# A nanobody against a ChaN domain protein, mutant by mutant

The starting design is a nanobody (VHH) that rests its CDR2 loop against helices of the target, a haem-binding uptake Tiki superfamily ChaN domain-containing protein from Thermodesulfatator. All structures and outcomes here come from prediction, not from laboratory measurement.

Target sequence, possibly a single domain: MAILKINANFDSDSKVRQFISQKEIFVLGTIHRLPENQEILKKFLLFIKPAVITVEISPYSVSLRRKKEKIWLKTFLEILAKEKLSLTPALENFRRILEMPYEYKIARELNIAPVVPVDLNAPARKYLKELEQALTPENLKKLTTMPFNPQREKGLVYLFLKGLYQPPVNPYDKLRETYMAKKIKTLAKRKPLVHIGGWRHLAGLTSHLKEVSTAIVLP

Starting design: QVQLVESGGGLVQPGGSLRLSCVASGFTVSSYTMNWFRQAPGKEREFVAGVLPIYGLTYYADSVKGRFTVSRDDAKNTVYLQMNSLKPEDTGVYYCKREGFLFIGDLWGQGTQVTVSS

The predicted pose of the binder on its target:
């Protein structure tokens, strides 16, 4: 399967433009919590002008994060102040984990099409419960000493595109991918459809879909 | 061949320390929530401490906060429980657990006895 790379200048490449114009269903992979991707994603969505956008996020996560994000971020900042912690790269990444994912925020803010969360609720409930439990002074202090390379994920994407790396697969990722594919198939009666999700799920998700264009956003 | 094996229990005086180990086989500990539970005679198992897949971050029962520390060594595929300032009420069998979810069941070790007594 050919995977198209989408950078800031994708609209200047006539080969890319022609490829995009011939397709009606896009599966777009992102690197989560990578701010450089936000403007590229926005530009791509405005170029495609989709009839519907699907996002790798559960309806439960959307609902809970709308209620809790401000509370979690306030708690995070209060801990930093009380414990006199500097905002290291690891802490910055943890803050981004507490926020509504940029993929969902951008799609909603553009307001150019319906935005449908298509991921499973049960894995999200477990993850968000554990995330909230992890928001403690002891854990934030631990994170200040943790090595963190924000560019590591880009390197893994590069290896993946060369066929030199495959993301690990766990059993409930297969359930999530099957579930999302079913939702995408139903919603793809409206075209063009753009699905936005993490790059790690591209191969598994697209294995359930026919006649789709696959791309990864890389700054 | 998926299993958990606890060790490091023993008899210790109040105020003493012990370090428990939980060695995992057949799976990678960093991919799962790993917990310690304990059970006093005639009582139900109770949660003690846990370590999350998310950066190895931790959480604790109120009764052990400040005294116990859970940690994970990914290279050794092992979870530890450092127990300090031990009290008689900490006496019990300590179990390591891999949290189950959906079609993946809970996995328990056989336990290690901790006795805090004069």
């Amino acid at each position: 399967m050919a995977i198209l790379k989408i950078n800031a200048n994708f609209d200047s490449d006539s080969k890319v433009r022609q490829f995009i114009s011939q397709k009606e269903i896009f599966v777009l992979g992102t690197i989560h919590r990578l701010p450089e991707n936000q403007e590229i994603l926005k530009k791509f969505l405005l170029f495609i002008k989709p009839a519907v956008i699907t996002v790798e996020i559960s309806p439960y996560s959307v609902s809970l994060r709308r209620k809790k994000e401000k509370i979690w971020l306030k708690t995070f900042l209060e801990i930093l102040a009380k414990e006199k912690l500097s905002l290291t790269p690891a802490l910055e990444n943890f803050r981004r984990i507490l926020e509504m994912p940029y993929e969902y925020k951008i799609a909603r803010e553009l307001n150019i099409a319906p935005v449908v969360p298509v991921d499973l609720n049960a894995p999200a409930r477990k993850y968000l419960k554990e995330l909230e439990q992890a928001l403690t002074p002891e854990n934030l202090k631990k994170l200040t000493t943790m090595p963190f390379n924000p560019q590591r994920e880009k390197g893994l994407v590069y290896l993946f595109l060369k066929g030199l790396y495959q993301p690990p697969v766990n059993p409930y990722d297969k359930l999530r991918e099957t579930y999302m594919a079913k939702k995408i198939k139903t919603l793809a009666k409206r075209k063009p459809l753009v699905h936005i999700g993490g790059w790690r799920h591209l191969a598994g998700l697209t294995s359930h879909l026919k006649e789709v264009s696959t791309a990864i956003v890389l700054p | 061949q998926v299993q958990l094996v606890e060790s490091g229990g023993g008899l210790v005086q109040p105020g003493g320390s012990l370090r428990l180990s939980c060695v995992a086989s057949g799976f990678t500990v960093s991919s799962y929530t790993m917990n310690w539970f304990r059970q006093a005679p005639g009582k139900e198992r109770e949660f003690v401490a846990g370590v999350l897949p998310i950066y190895g971050l931790t959480y604790y029962a109120d009764s052990v906060k400040g005294r116990f520390t859970v940690s994970r060594d990914d290279a050794k595929n092992t979870v530890y429980l450092q127990m300090n300032s031990l009290k008689p009420e900490d006496t019990g069998v300590y179990y390591c657990k891999r949290e189950g979810f959906l079609f993946i069941g809970d996995l328990w070790g056989q336990g290690t006895q901790v006795t805090v007594s004069s």

Numbering runs sequentially along each chain and follows no antibody scheme.

In CDR2, binder Y55 and L57 lie against a largely nonpolar target patch that includes F94, I97 and L143, while binder G56 and T58 hydrogen-bond to target K142 and N139. CDR1 contributes a hydrogen bond from T33 to target E130. CDR3 residues F101 to I104 cover target A122, P123, K126, P171 and Y172.

Every mutation is in the binder, and each mutant is compared with the working design, the best so far.

## CDR2 and the edge of CDR3

Q: What does L52N+L57G do?

A: The modelled interface deteriorates sharply, and the mutant cannot be placed reliably. Binder L52 originally leans on target E130, and L57 fits among target F94, A134, N139 and L143. Asparagine is polar and glycine has no side chain, so lost nonpolar packing is a plausible cause, though the two effects cannot be separated.

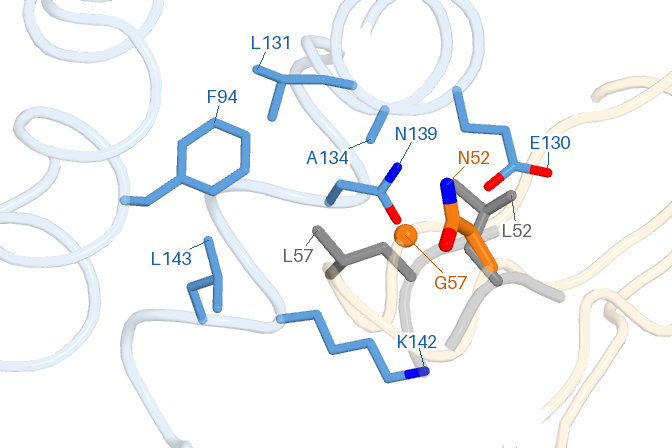
L52N+L57G is laid onto the earlier pose near target F94, E130 and L143, with old side chains gray, new ones orange and target residues blue. In every panel, a dashed line is a polar contact in that particular model; some don't hold up in repeat predictions, and the text doesn't count them.

Q: How does T58E+I104L fare?

A: It underperforms badly in silico, with no dependable pose. Binder T58 in CDR2 hydrogen-bonds to target N139 through both backbone and side chain, and I104 in CDR3 touches target P171. A long, charged glutamate may be unable to replace threonine's short hydroxyl, but the leucine could also contribute.

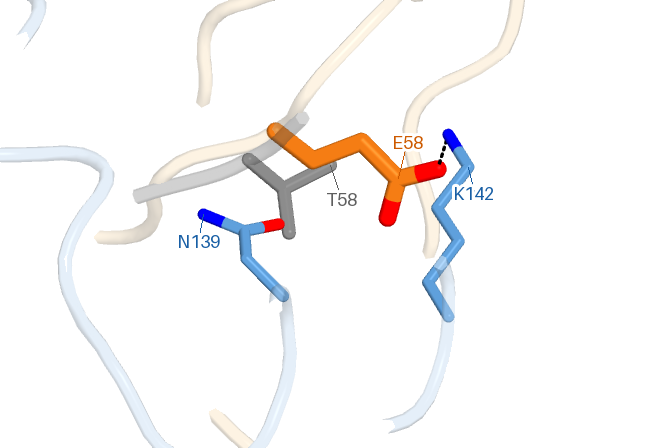
T58E is shown beside target N139 and K142.

Q: What happens with L102E in CDR3?

A: It is predicted to diminish binding greatly. The leucine lies against target Y172, whereas the glutamate meets target A122 and forms a salt bridge with R125. Binder F103 also loses target P171. An exposed salt bridge competes with water, and this one apparently cannot repay the lost nonpolar contact.

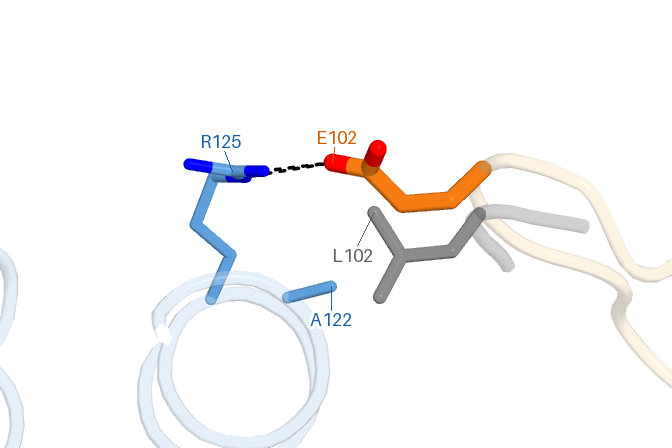
L102E appears near target A122 and R125, with the old binder laid onto the new pose.

Q: What about Y55T in CDR2?

A: The modelled interface deteriorates severely, leaving the pose uncertain. Tyrosine hydrogen-bonds to target N93 and nestles against I97, L143 and M146. Threonine also has a hydroxyl, but is probably too short and polar to fill this patch.

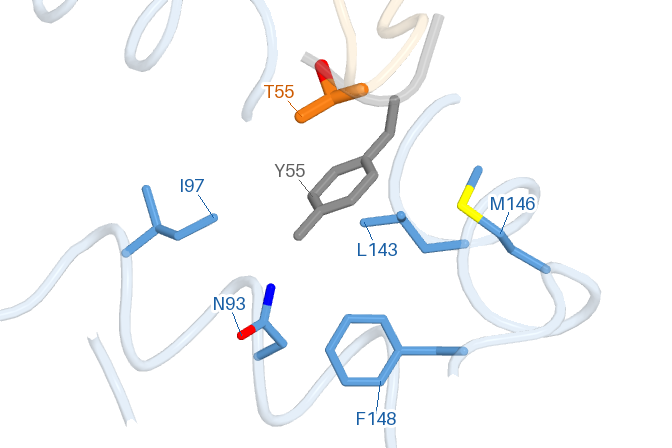
Y55T is laid onto the earlier pose among target N93, I97, L143 and M146.

Q: Where does L52R+L57F lead?

A: This CDR2 pair underperforms by a wide margin in silico. Binder R52 adds a salt bridge with target E130 and a hydrogen bond to Q133, while F57 keeps the leucine's partners. Binder Y55 gains contact with target F94, and L102 with P123, but T33 loses its hydrogen bond to E130. The contacts do not readily explain so large a drop.

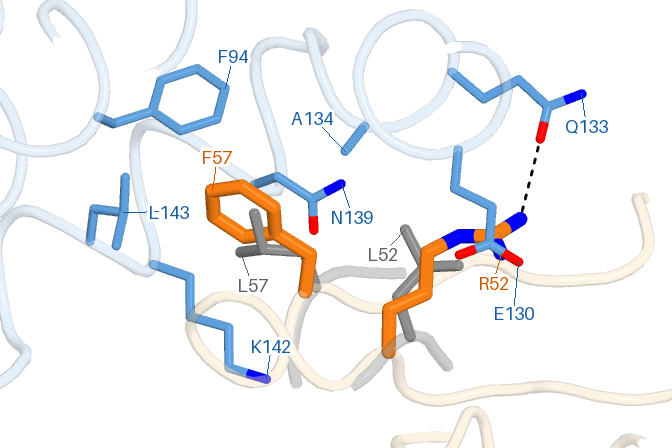
L52R+L57F is shown with target F94, E130, Q133 and L143.

Q: What is the effect of F103L in CDR3?

A: Predicted binding is essentially unchanged, and the working design keeps F103. Phenylalanine touches target P171, while leucine finds no lasting partner, suggesting that this contact contributes little.

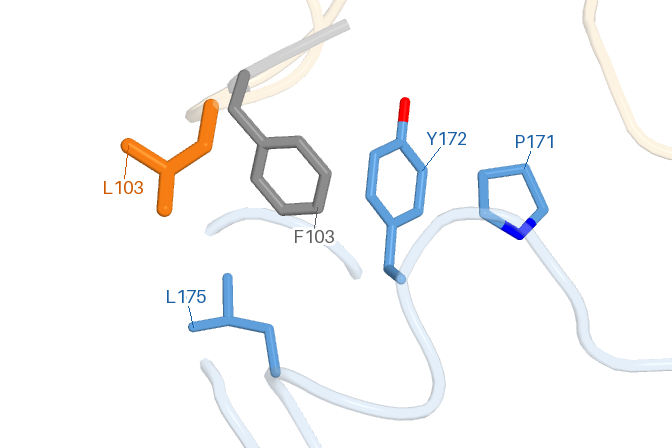
F103L is shown near target P171, Y172 and L175.

## CDR2 along the target helices

Q: How does L52D compare?

A: It is predicted to diminish binding drastically, and no trustworthy pose emerges. Aspartate replaces leucine's contact with target E130 by a negative charge near that same acidic residue. Repulsion and lost packing could both contribute.

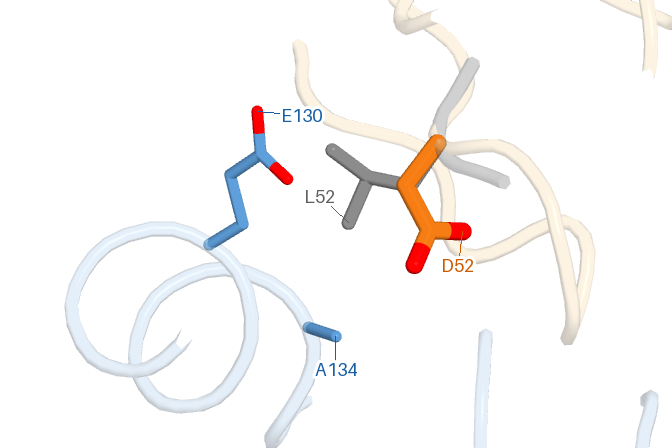
L52D is laid onto the earlier pose beside target E130 and A134.

Q: What comes of L52I+L57G?

A: The modelled interface deteriorates heavily, with no settled placement. Isoleucine keeps position 52 nonpolar, though it branches differently from the leucine that meets target E130. Glycine again removes the side chain that contacts target F94, A134, N139 and L143. That shared mutation makes L57G a suspect, but it is never tested alone.

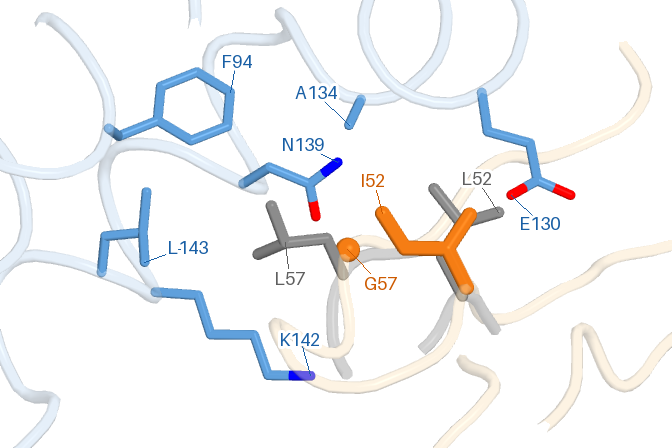
L52I+L57G is laid onto the earlier pose near target F94, E130, A134 and L143.

Q: And L57H+Y59K?

A: The mutant strongly underperforms in silico and cannot be positioned with confidence. Histidine brings a polar ring to the site by target F94 and L143, and lysine replaces the tyrosine resting on target Q133. Either may be a poor substitute for the original packing.

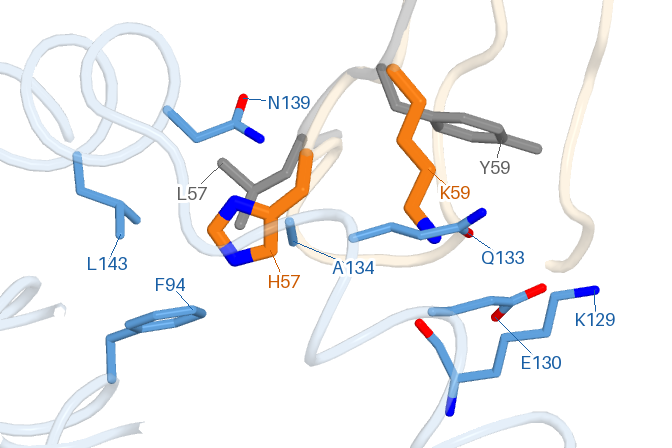
L57H+Y59K is laid onto the earlier pose near target F94, Q133 and L143.

Q: What follows from P53D?

A: Predicted binding diminishes steeply, and the pose becomes unreliable. Binder P53 only grazes target E130, so its direct contact explains little. Proline may hold CDR2 in shape, and aspartate may also be repelled by the nearby glutamate.

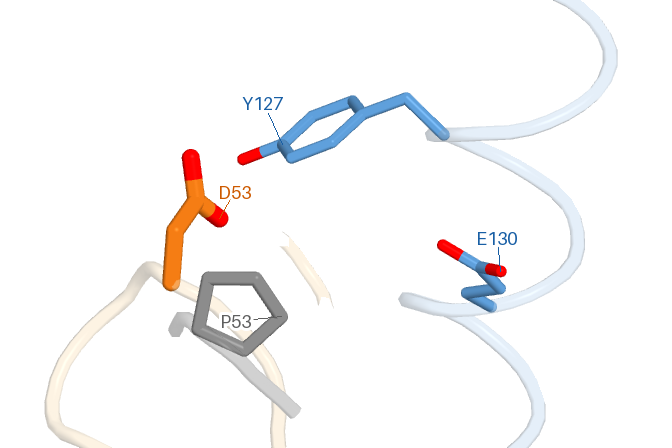
P53D is shown beside target Y127 and E130.

## CDR3 and CDR1

Q: What does F101W do in CDR3?

A: It underperforms in silico. Phenylalanine sits against target A122, P123 and K126. Tryptophan keeps P123 and K126 but trades A122 for contact and a hydrogen bond with Y172, while binder F103 loses target P171. The larger ring may fit this helical surface less well.

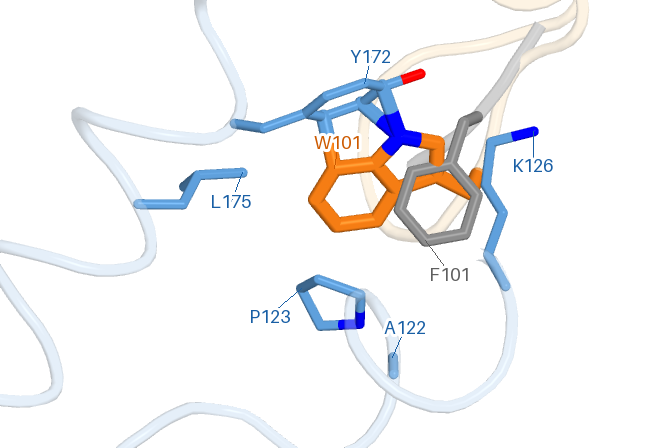
F101W is shown among target A122, P123, K126 and Y172.

Q: How does T33K in CDR1 fare?

A: It is predicted to boost binding and joins the working design. Threonine's hydrogen bond to target E130 gives way to a lysine that lies along E130 and hydrogen-bonds to target Q133. Its reach and positive charge may suit this acidic spot, although no salt bridge appears. The gain comes despite binder L57 losing target F94 and binder F103 losing target P171.

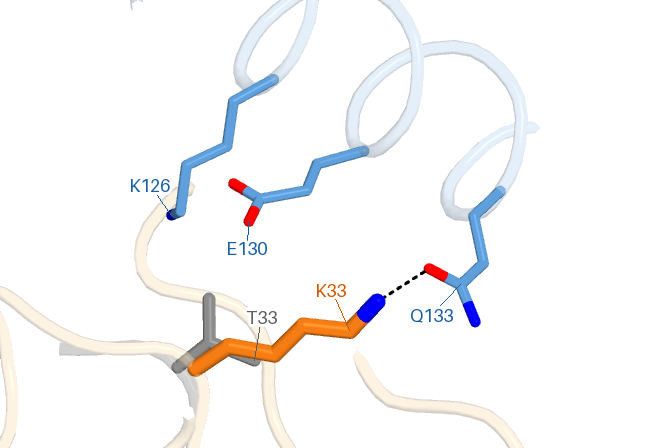
T33K is shown with target K126, E130 and Q133.

## The nonpolar patch and its surroundings

Q: With K33 in place, what does Y55R+F103Y do?

A: The modelled interface deteriorates greatly, and no reliable pose remains. Arginine puts a charge where tyrosine meets target I97, L143 and M146. The other mutation adds a hydroxyl to binder F103, which now touches target Y172. A charge in the nonpolar patch seems the likelier problem, but neither mutation is isolated.

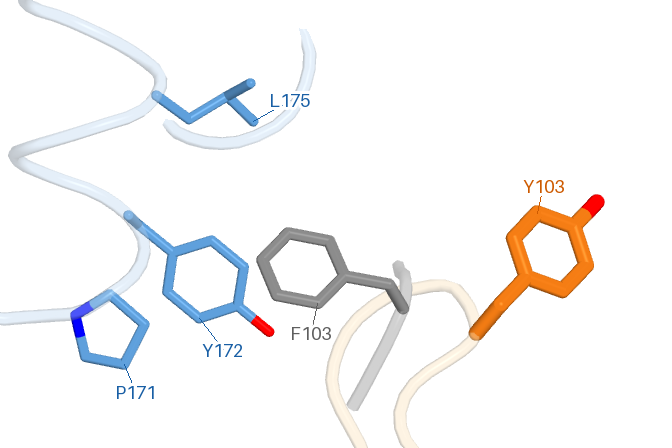
F103Y is laid onto the earlier pose near target P171, Y172 and L175.

Q: What is the result of L52S?

A: It underperforms severely in silico, without a credible placement. In the working design, binder L52 contacts both target E130 and A134. Small, polar serine probably cannot span them. Together with the earlier mutants, this suggests that leucine's shape and nonpolar character suit the position.

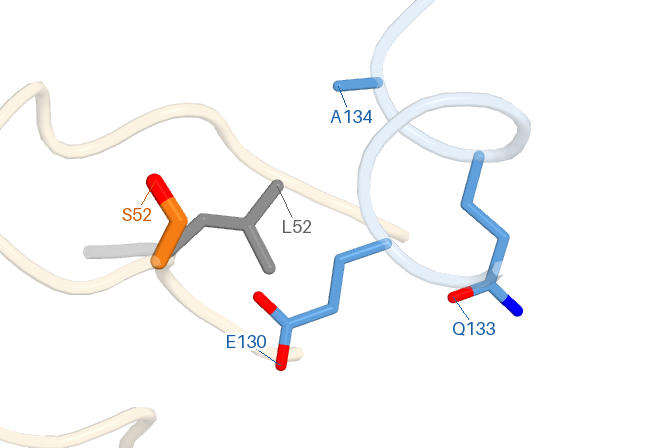
L52S is shown near target E130, Q133 and A134.

Q: What happens with Y55L+Y59L?

A: The modelled interface improves, and both mutations enter the working design. Binder L55 gives up target N93 and M146, keeps I97 and L143, and adds F94. Binder L59 meets target Q133 as tyrosine did, and L57 regains F94. Binder E99 forms a salt bridge with target K126, though it also nears the like-charged E130. Meanwhile, binder K33 loses its hydrogen bond to Q133, and L52 loses A134.

Better nonpolar packing around F94 may explain the gain, which would fit the poor results with threonine and arginine at position 55. Neither leucine can be credited alone.

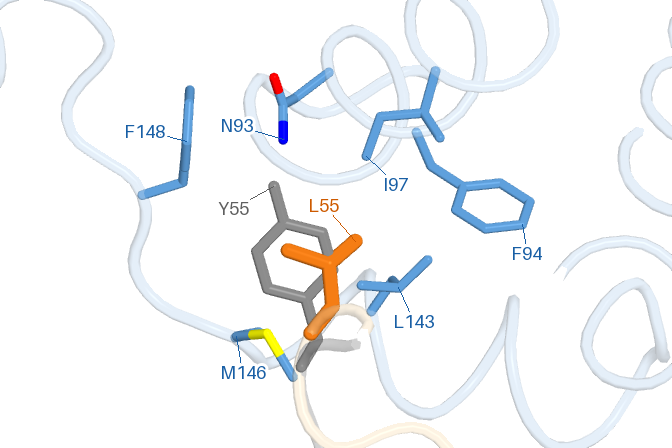
Y55L is shown among target N93, F94, I97, L143 and M146.

## The final design

The best design overall is T33K+Y55L+Y59L. It far outperforms the starting design in silico, and its interface is predicted with confidence.

Final sequence: QVQLVESGGGLVQPGGSLRLSCVASGFTVSSYKMNWFRQAPGKEREFVAGVLPILGLTLYADSVKGRFTVSRDDAKNTVYLQMNSLKPEDTGVYYCKREGFLFIGDLWGQGTQVTVSS

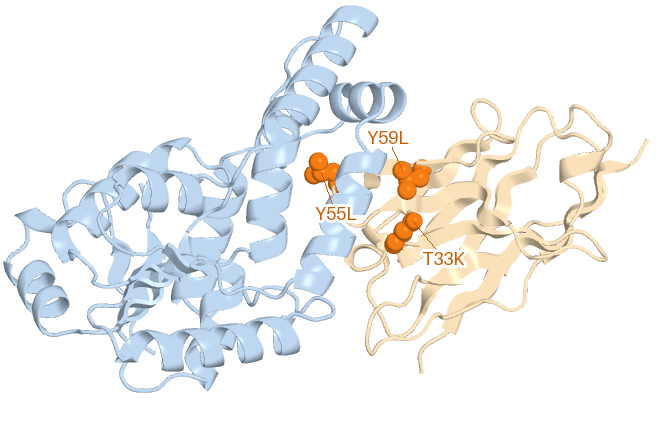
The whole final complex shows the target in pale blue, the binder in pale orange and the side chains that differ from the start as orange spheres.

## What this target wants

The predictions favor a nonpolar CDR2 face, with binder L55 and L57 against target F94, I97 and L143, L52 against E130, and L59 on Q133. They also favor keeping P53, along with G56 and T58, which hydrogen-bond to target K142 and N139. Support for L57, T58 and L59 comes only from paired mutations, and G56 is untested.

At binder position 33, lysine is preferred to threonine, although it has no steady target contact in the final model. In CDR3, the predictions favor F101 and L102 against target A122 and Y172, while position 103 tolerates leucine in the starting design.

They disfavor small, polar or charged replacements at binder positions 52, 55 and 57, acidic residues at 53 and 102, and tryptophan at 101. A new salt bridge or hydrogen bond is no guarantee of better predicted binding here, and well-fitted nonpolar side chains appear to matter more.